# Designing a nanobody against a STAS domain protein

The target is a STAS domain-containing protein from Betaproteobacteria, and the sequence shown may represent just one domain of it.

Target sequence: MTTTGAEVVRLEGALTMRSVGAWVNRPLPAGDVVVDFSAVGEADSAALALLLEWMRRTRKSGSAVTVRALPAGLLSLAALYDLSDLLSLSR

The site is mostly helical. It combines nonpolar side chains, including V20, A49, L52 and L83, with charged ones such as E53, R56 and D85. The binder is a 119-residue nanobody, numbered sequentially along its chain.

Starting binder: QVQLVESGGGLVQAGGSLRLSCAASGSISGVFYMGWYRQAPGKQRELVAAIDSGGDTFYADSVKGRFTISRDNAKNTVYLQMNSLKPGDTAVYYCNLLRVGRGKMYDYWGQGTQVTVSS

Predicted complex (target, then binder):
């Protein structure tokens, strides 16, 4: 069940060290944000860095970031960095 | 506790170069990345460059090809080499260190160093 009123930010394309620069400084919607990875192709630890930066911003305003459709490789990497609880990822 | 000390800012003419340094001390286990942010008057703070624990680097599109981040792990120091500076690079540059562990994020900021690029 998706939360009514949360804004969805749909990422797309590659999220790598070479490409996240187009996203990282983009203004976010006010309030809670759902970050959707369903259209993301190649991704590495830069995608996690992007999420942490966006979480930092949203927490400053009292809001939360949640993720949707996180690729298995990123889920494993998040677990390696002990980020699963921080990012509210399910098992 | 982590302390960050920046240096290397200043006034420079367009086309010039500066090298920023940020030395980290204290409890630095669990570092996810170190990096540089900047904030110009009237604008939101933006990420400029970062280097993660594995040595992989990231740059904002506006600085690719001109800025280079590097790290000396023995000194827990990151550097930002800024070449071909433009007036639009004028900002306060902040060092940032992000630690993660036990499901928590700990982020640390330096006091900032002014970079002014004259036309």
């Amino acid at each position: 069940m998706t939360t009514t009123g949360a804004e969805v930010v749909r990422l797309e394309g590659a999220l790598t060290m070479r490409s996240v620069g187009a996203w990282v400084n983009r203004p976010l919607p006010a309030g809670d944000v759902v970050v959707d990875f369903s259209a993301v192709g190649e991704a590495d630890s830069a995608a996690l860095a992007l999420l942490l930066e966006w979480m930092r911003r949203t927490r400053k305003s009292g809001s939360a970031v949640t993720v949707r459709a996180l690729p298995a490789g990123l889920l494993s990497l998040a677990a390696l960095y002990d980020l699963s609880d921080l990012l509210s990822l399910s098992r | 506790q982590v302390q960050l000390v920046e240096s290397g800012g200043g006034l420079v003419q367009a086309g010039g170069s500066l090298r920023l340094s940020c030395a980290a001390s204290g409890s630095i286990s669990g570092v996810f990345y170190m990096g540089w942010y900047r904030q110009a008057p009237g604008k939101q703070r933006e990420l400029v460059a970062a280097i993660d624990s594995g040595g992989d680097t990231f740059y904002a599109d506006s600085v690719k090809g001109r800025f280079t981040i590097s790290r000396d792990n023995a000194k827990n120091t990151v550097y930002l080499q800024m070449n071909s500076l433009k007036p639009g690079d004028t900002a306060v540059y902040y060092c940032n260190l992000l630690r993660v562990g036990r499901g928590k994020m700990y982020d640390y900021w330096g006091q900032g160093t002014q970079v002014t690029v004259s036309s």

All structures and outcomes here are computed rather than measured, so real binding may differ. Each round mutates the template, meaning the best design so far. Residues belong to the binder unless labelled as the target's.

## Round 1

In the S53->A, D56->E variant, predicted recognition of the target is about equal to the template's. Both positions lie in CDR2. Alanine gives up a faint contact with target Y81, and glutamate only grazes target M17, where aspartate rests against it. Neither contact appears decisive, and the template stays.

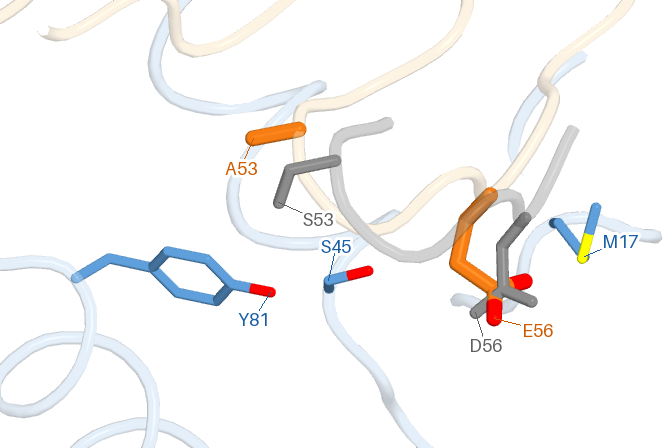
D56->E and S53->A near target M17, S45 and Y81, with old side chains gray, new ones orange and target residues blue. The close-ups each come from a single predicted structure, whose polar contacts are dashed; a bond that most other predictions lack is treated as absent in the text.

## Round 2

On a quick pass, D52->L with G103->S seems to help predicted binding greatly. In CDR2, leucine replaces a hydrogen bond to target S45 with packing against it. In CDR3, serine settles against target D85, which glycine only brushes. Removing a charge beside the target's small helical residues may spare the cost of stripping away its water, though neither mutation is tested alone. Both enter the template.

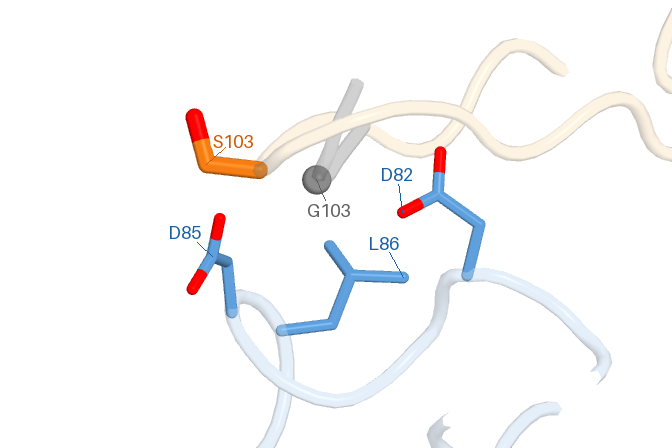
G103->S with target D82, D85 and L86.

## Round 3

For the S53->V, F58->I variant, modelled binding improves. Valine makes firm contact with target Y81, plausibly because its branched hydrocarbon suits an aromatic ring. Isoleucine, also in CDR2, keeps target V20 and trades target M17 and A49 for A46. Binder L52 now reaches target A49, while R102 loses a backbone hydrogen bond to target D82. Both mutations carry forward.

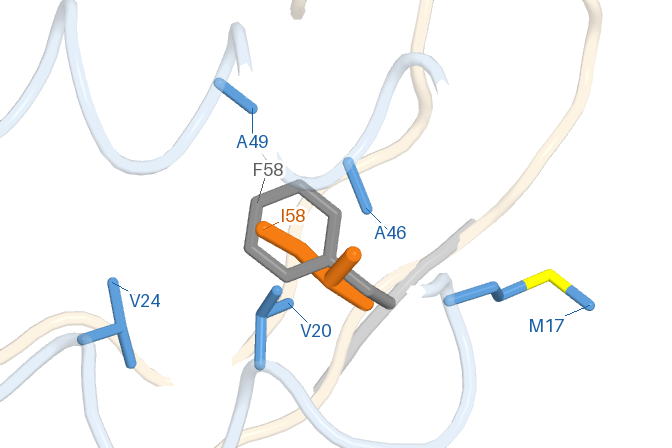
F58->I among target M17, V20, V24, A46 and A49.

## Round 4

Together, G30->R and D107->W make the binder stickier toward the target in the prediction. Arginine gives CDR1 a new salt bridge with target D82. In CDR3, tryptophan forfeits a salt bridge with target R56 but lies across target L52, E53 and R56. Its broad ring can cover the hydrocarbon portions of charged side chains, which may offset the hydrogen bonds that Y33 and Y37 lose. This becomes the template.

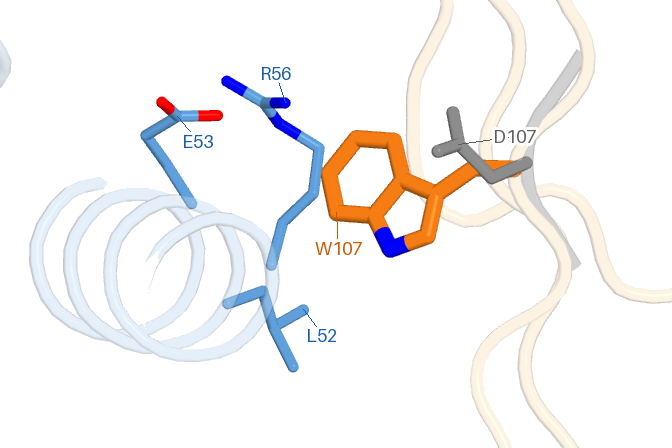
D107->W against target L52, E53 and R56.

## Round 5

In the F32->Y, S103->H variant, computed recognition is poorer than the template's. F32 in CDR1 nestles among target L48, A49, L52, Y81 and L83, whereas tyrosine loses the first two. Histidine keeps the contact with target D85. A hydroxyl may fit badly in the greasy pocket, although histidine could share the blame. Neither is kept.

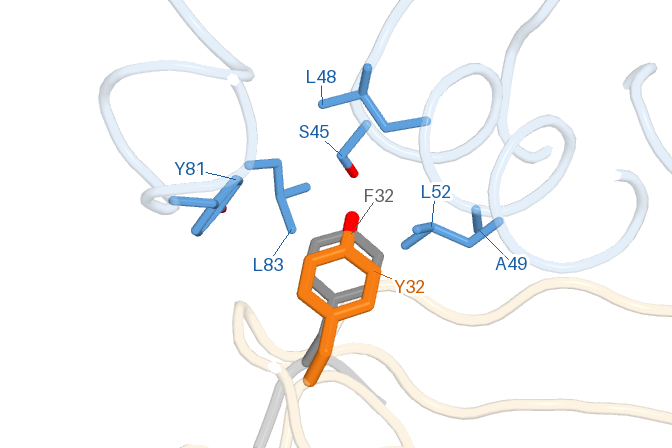
F32->Y among target S45, L48, A49, L52, Y81 and L83.

## Round 6

The pair T57->F and I58->E seems to hurt predicted binding severely. In the template, T57 skims target M17 and I58 sits against target V20 and A46. The variant has no reliable placement, so its contacts cannot be read. Burying a carboxylate on that nonpolar patch is a plausible cause. The template stands.

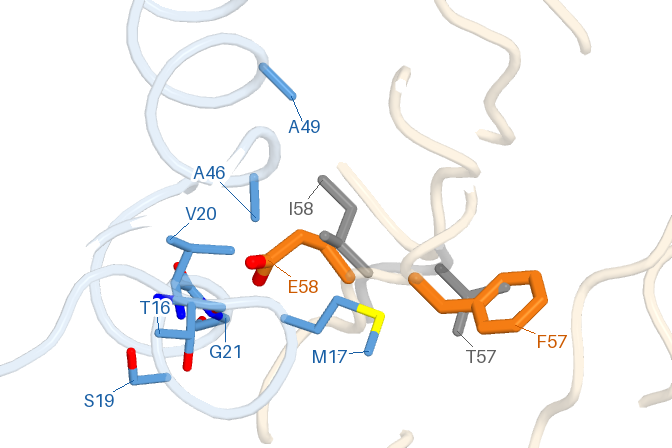
I58->E and T57->F, laid onto the earlier design's pose, near target M17, V20, A46 and A49.

## Round 7

With Y33->F, T57->M and I58->L, binding is expected to improve. Phenylalanine in CDR1 retains target A49 while shedding a hydroxyl whose hydrogen bonds disappeared in round 4. Methionine, like threonine, hardly reaches target M17. Leucine holds target V20 and releases target A46, which binder L52 picks up. These small shifts do not clearly explain the gain, but all three mutations join the template.

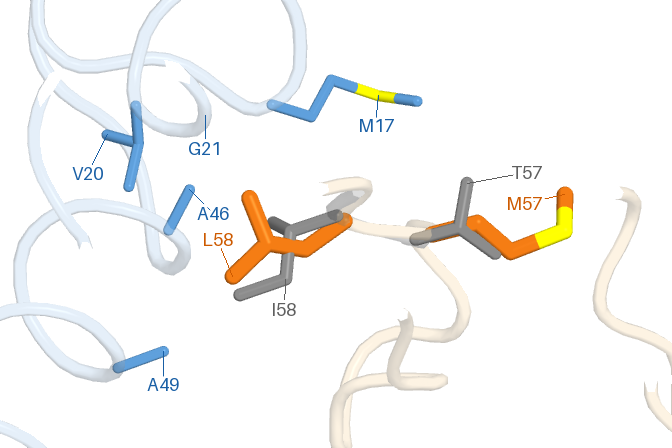
I58->L and T57->M near target M17, V20, G21, A46 and A49.

## Round 8

S103->R and W107->V leave the modelled binder less sticky. Arginine makes only glancing contacts with target R59, D85 and L86. Valine keeps target R56 but no longer spans target L52 and E53, and F33 loses target A49. Reduced coverage may outweigh a new salt bridge between R102 and target D85. The variant is set aside.

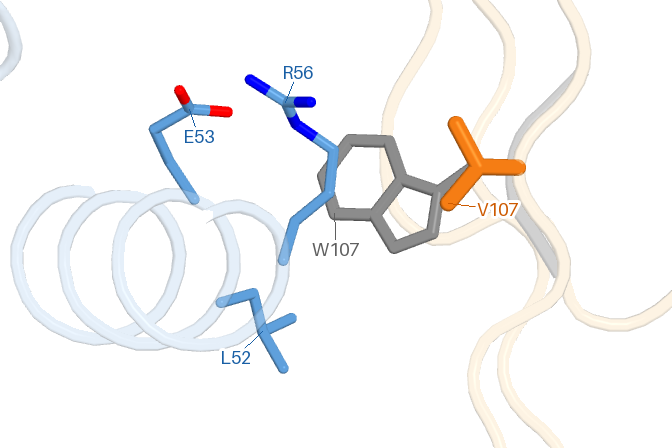
W107->V beside target L52, E53 and R56.

## Round 9

In the L58->Y, S103->T variant, predicted recognition is far poorer. Tyrosine extends from target V20 to V24, while threonine remains as peripheral as serine. Framework residues E46 and L47 lose their packing on target N25 and V24 respectively, and F33 loses target A49. The larger, more polar side chain at 58 may displace its neighbors. The template is unchanged.

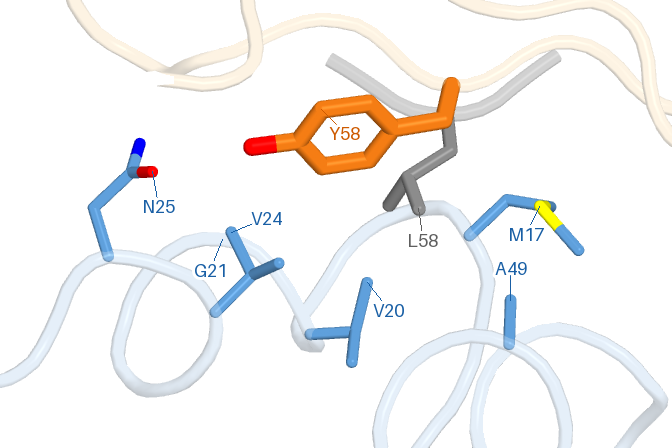
L58->Y near target M17, V20, G21, V24, N25 and A49.

## Round 10

F33->L with L52->I looks neutral for predicted binding. Leucine at 33 has no consistent partner, where phenylalanine meets target A49. Isoleucine at 52 keeps target A46 and A49 but drops S45. This corner appears to tolerate modest changes among nonpolar side chains. The template stays.

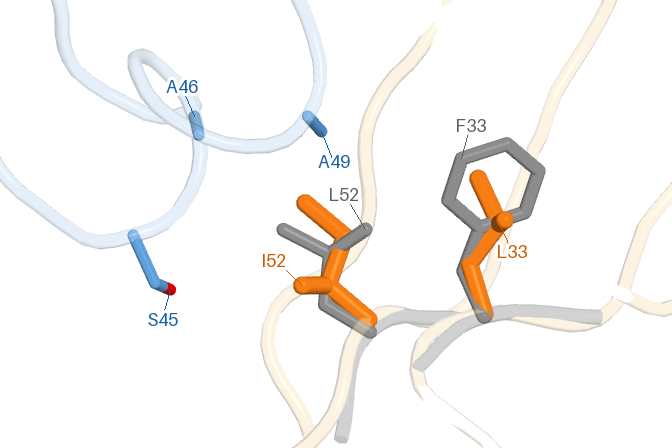
L52->I and F33->L near target S45, A46 and A49.

## Round 11

For the S103->W, M105->W variant, computed binding deteriorates. Tryptophan at 103 still only brushes target D85 and L86. At 105, also in CDR3, it meets the same partners as methionine: target L52, M55, R59 and L86. The contacts leave the loss unexplained, though flexible methionine may fit better than a rigid ring. Neither mutation is retained.

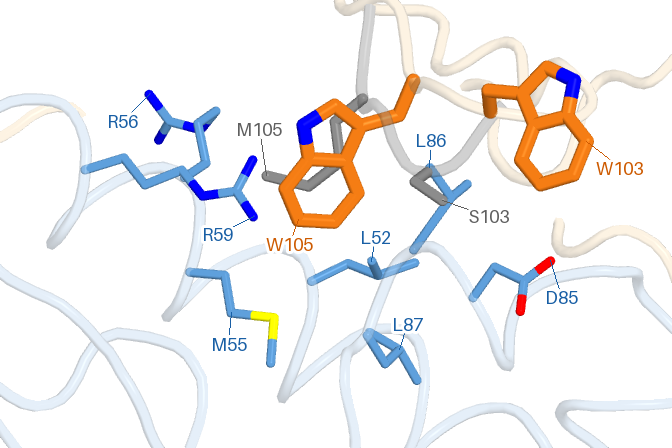
M105->W and S103->W near target L52, M55, R56, R59, D85 and L86.

## Round 12

Reverting to the starting residues with S103->G and W107->D makes the binder less sticky in the prediction. Glycine stays at the margin. Aspartate restores the salt bridge to target R56, and Y37 and N96 hydrogen bond to that arginine too. However, position 107 loses target L52 and E53, and framework D61 loses hydrogen bonds to the backbone of target G21 and A22. Broad packing seems worth more here than charge pairing, and the template holds.

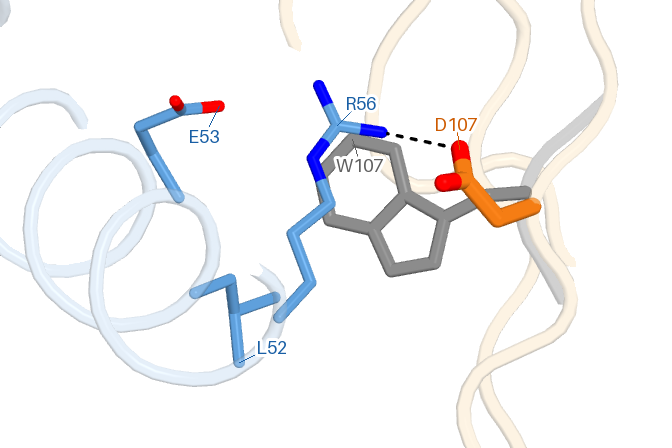
W107->D beside target L52, E53 and R56.

## Round 13

In the L52->Y, G54->A, D56->Y variant, modelled recognition is poorer. Y52 keeps leucine's partners and adds a hydrogen bond to the backbone of target A46. A54, like glycine, just grazes target Y81. Y56 still rests on target M17 and removes a negative charge near target D44. Yet F33 loses target A49, perhaps through crowding in CDR2. None of these mutations carries forward.

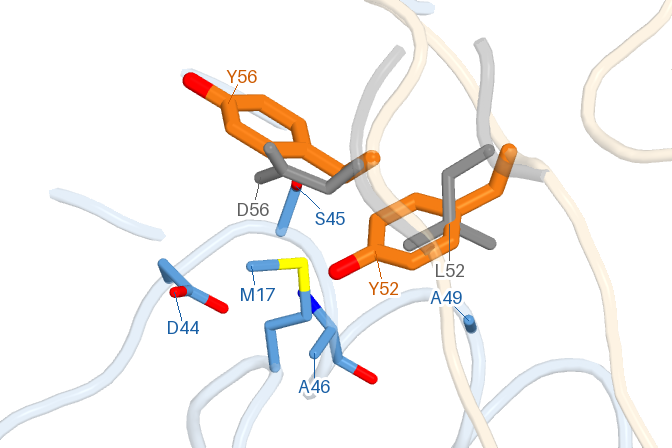
L52->Y and D56->Y near target M17, D44, S45, A46 and A49.

## Round 14

D56->N with S103->N seems to leave predicted binding about level. N56 preserves the contact with target M17 without the like charge beside target D44. N103 moves onto target D85 and hydrogen bonds to the backbone of target L86. Water may compete well for such edge interactions, limiting their value. The template stays.

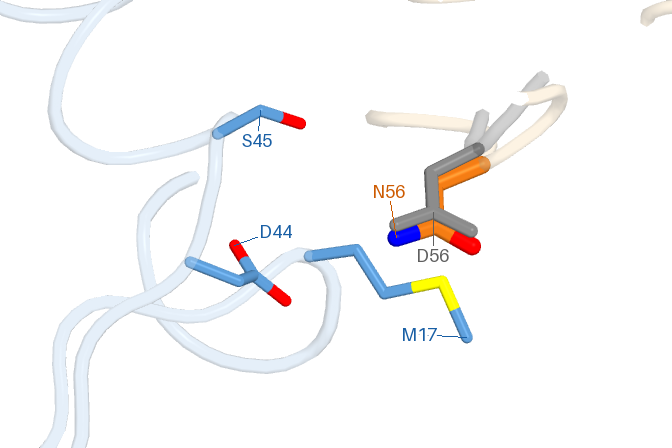
D56->N beside target M17, D44 and S45.

## Round 15

For the D56->F, S103->G variant, expected binding is essentially unchanged. Phenylalanine lies against target M17 as aspartate does, and glycine skims target D85 and L86 as serine does. The tolerance of glycine suggests that position 107 drives the loss in round 12, and that L52 drives the gain in round 2. The template is retained.

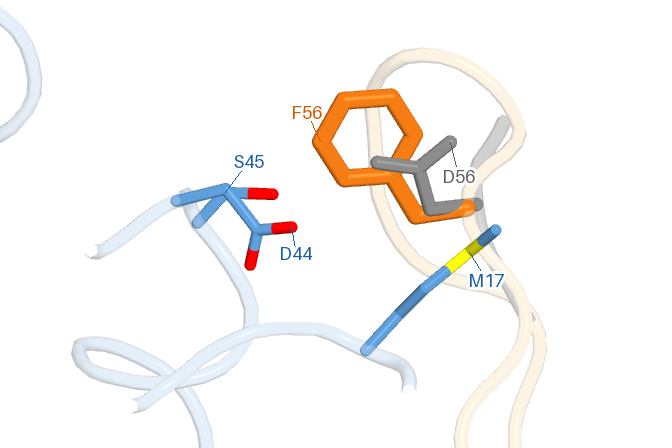
D56->F beside target M17, D44 and S45.

## Round 16

L58->F and L98->Y render the modelled binder much less sticky. In the template, L58 touches target V20 and L98, in CDR3, touches target L52. The variant cannot be placed with confidence. Since the starting design accommodates F58, crowding by Y98 is a reasonable suspect, but the effects are not separated. Both are discarded.

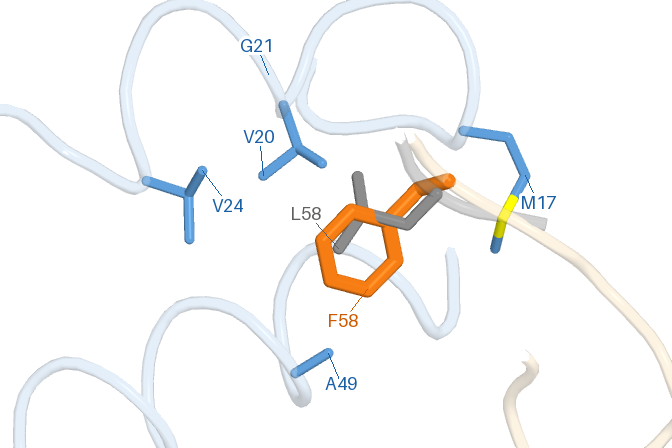
L58->F near target M17, V20, G21, V24 and A49.

## Round 17

In the L58->I, S103->T variant, predicted recognition roughly matches the template's. Isoleucine adds target M17 and A46 to V20. Threonine remains peripheral, and R102 forms a salt bridge with target D85. The extra contacts bring no clear benefit, so the template stays. Because round 9 also contains T103, its large loss points to Y58.

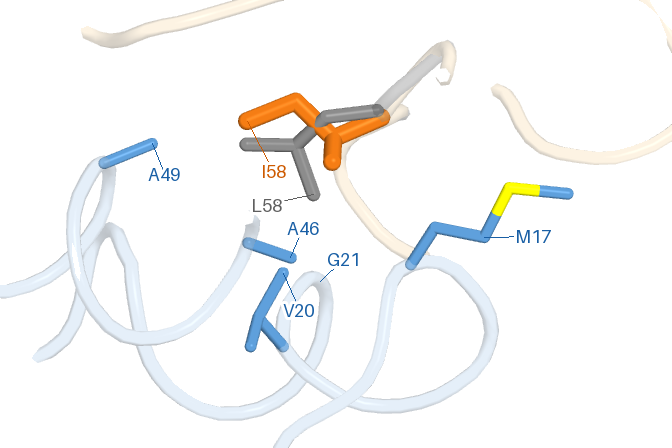
L58->I among target M17, V20, G21, A46 and A49.

## Round 18

F33->R with S103->T appears to hurt predicted binding badly. Arginine swaps close contact with target A49 for fleeting ones with target A49 and E53. Threonine again sits at the edge. F32 loses target L48, binder L52 loses target A46, and W107 loses target E53. As T103 is tolerated in round 17, the likely cause is a charge disturbing the nonpolar core. The variant is not adopted.

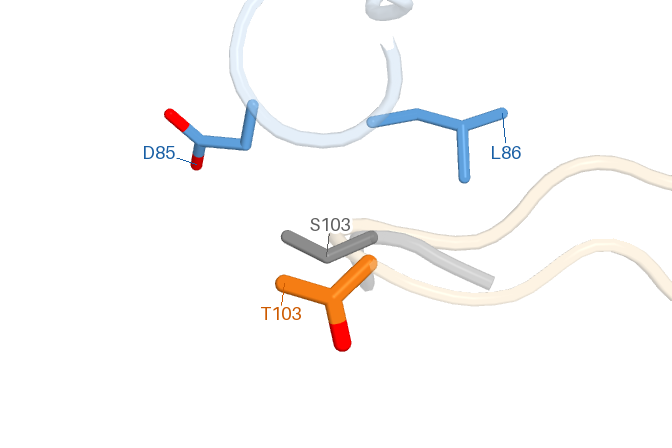
S103->T beside target D85 and L86.

## What the target favors

The best design comes from round 7 and is predicted to bind far better than the start, with a confidently modelled interface. It carries G30->R, Y33->F, D52->L, S53->V, T57->M, F58->L, G103->S and D107->W.

Final binder: QVQLVESGGGLVQAGGSLRLSCAASGSISRVFFMGWYRQAPGKQRELVAAILVGGDMLYADSVKGRFTISRDNAKNTVYLQMNSLKPGDTAVYYCNLLRVGRSKMYWYWGQGTQVTVSS

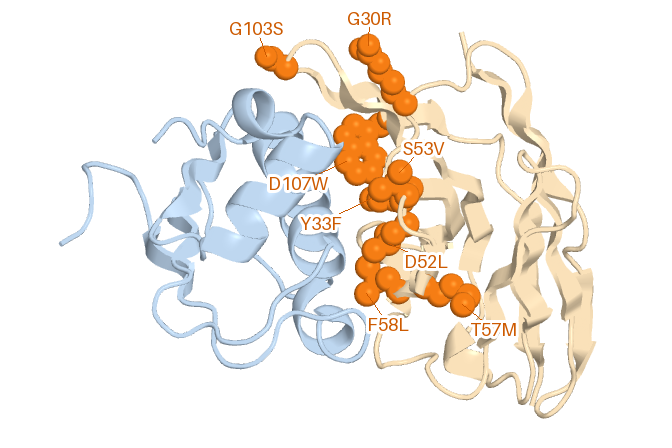
The final complex, with the target pale blue, the binder pale orange and side chains that differ from the start as orange spheres.

The predictions favor a largely nonpolar center. F32 fills the pocket around target L48, Y81 and L83, with V53 and V100 alongside. L98, M105 and W107 surround target L52, and the broad ring at 107 also covers target E53 and R56. Position 33 suits phenylalanine or leucine. Leucine or isoleucine suits both 52, over target A46 and A49, and 58, over target V20.

Polar framework contacts complete the interface: Y37 with target E53, L47's backbone with target N25, and D61 and K64 with the target backbone. Positions 56 and 103 accept several substitutions, and the round 4 salt bridge from R30 is not among the final contacts.

The predictions argue against charge at 33 or 58, tyrosine at 58, and a small side chain at 107. Less certainly, because these mutations come with others, they disfavor tyrosine at 32, 52 or 98 and tryptophan at 105.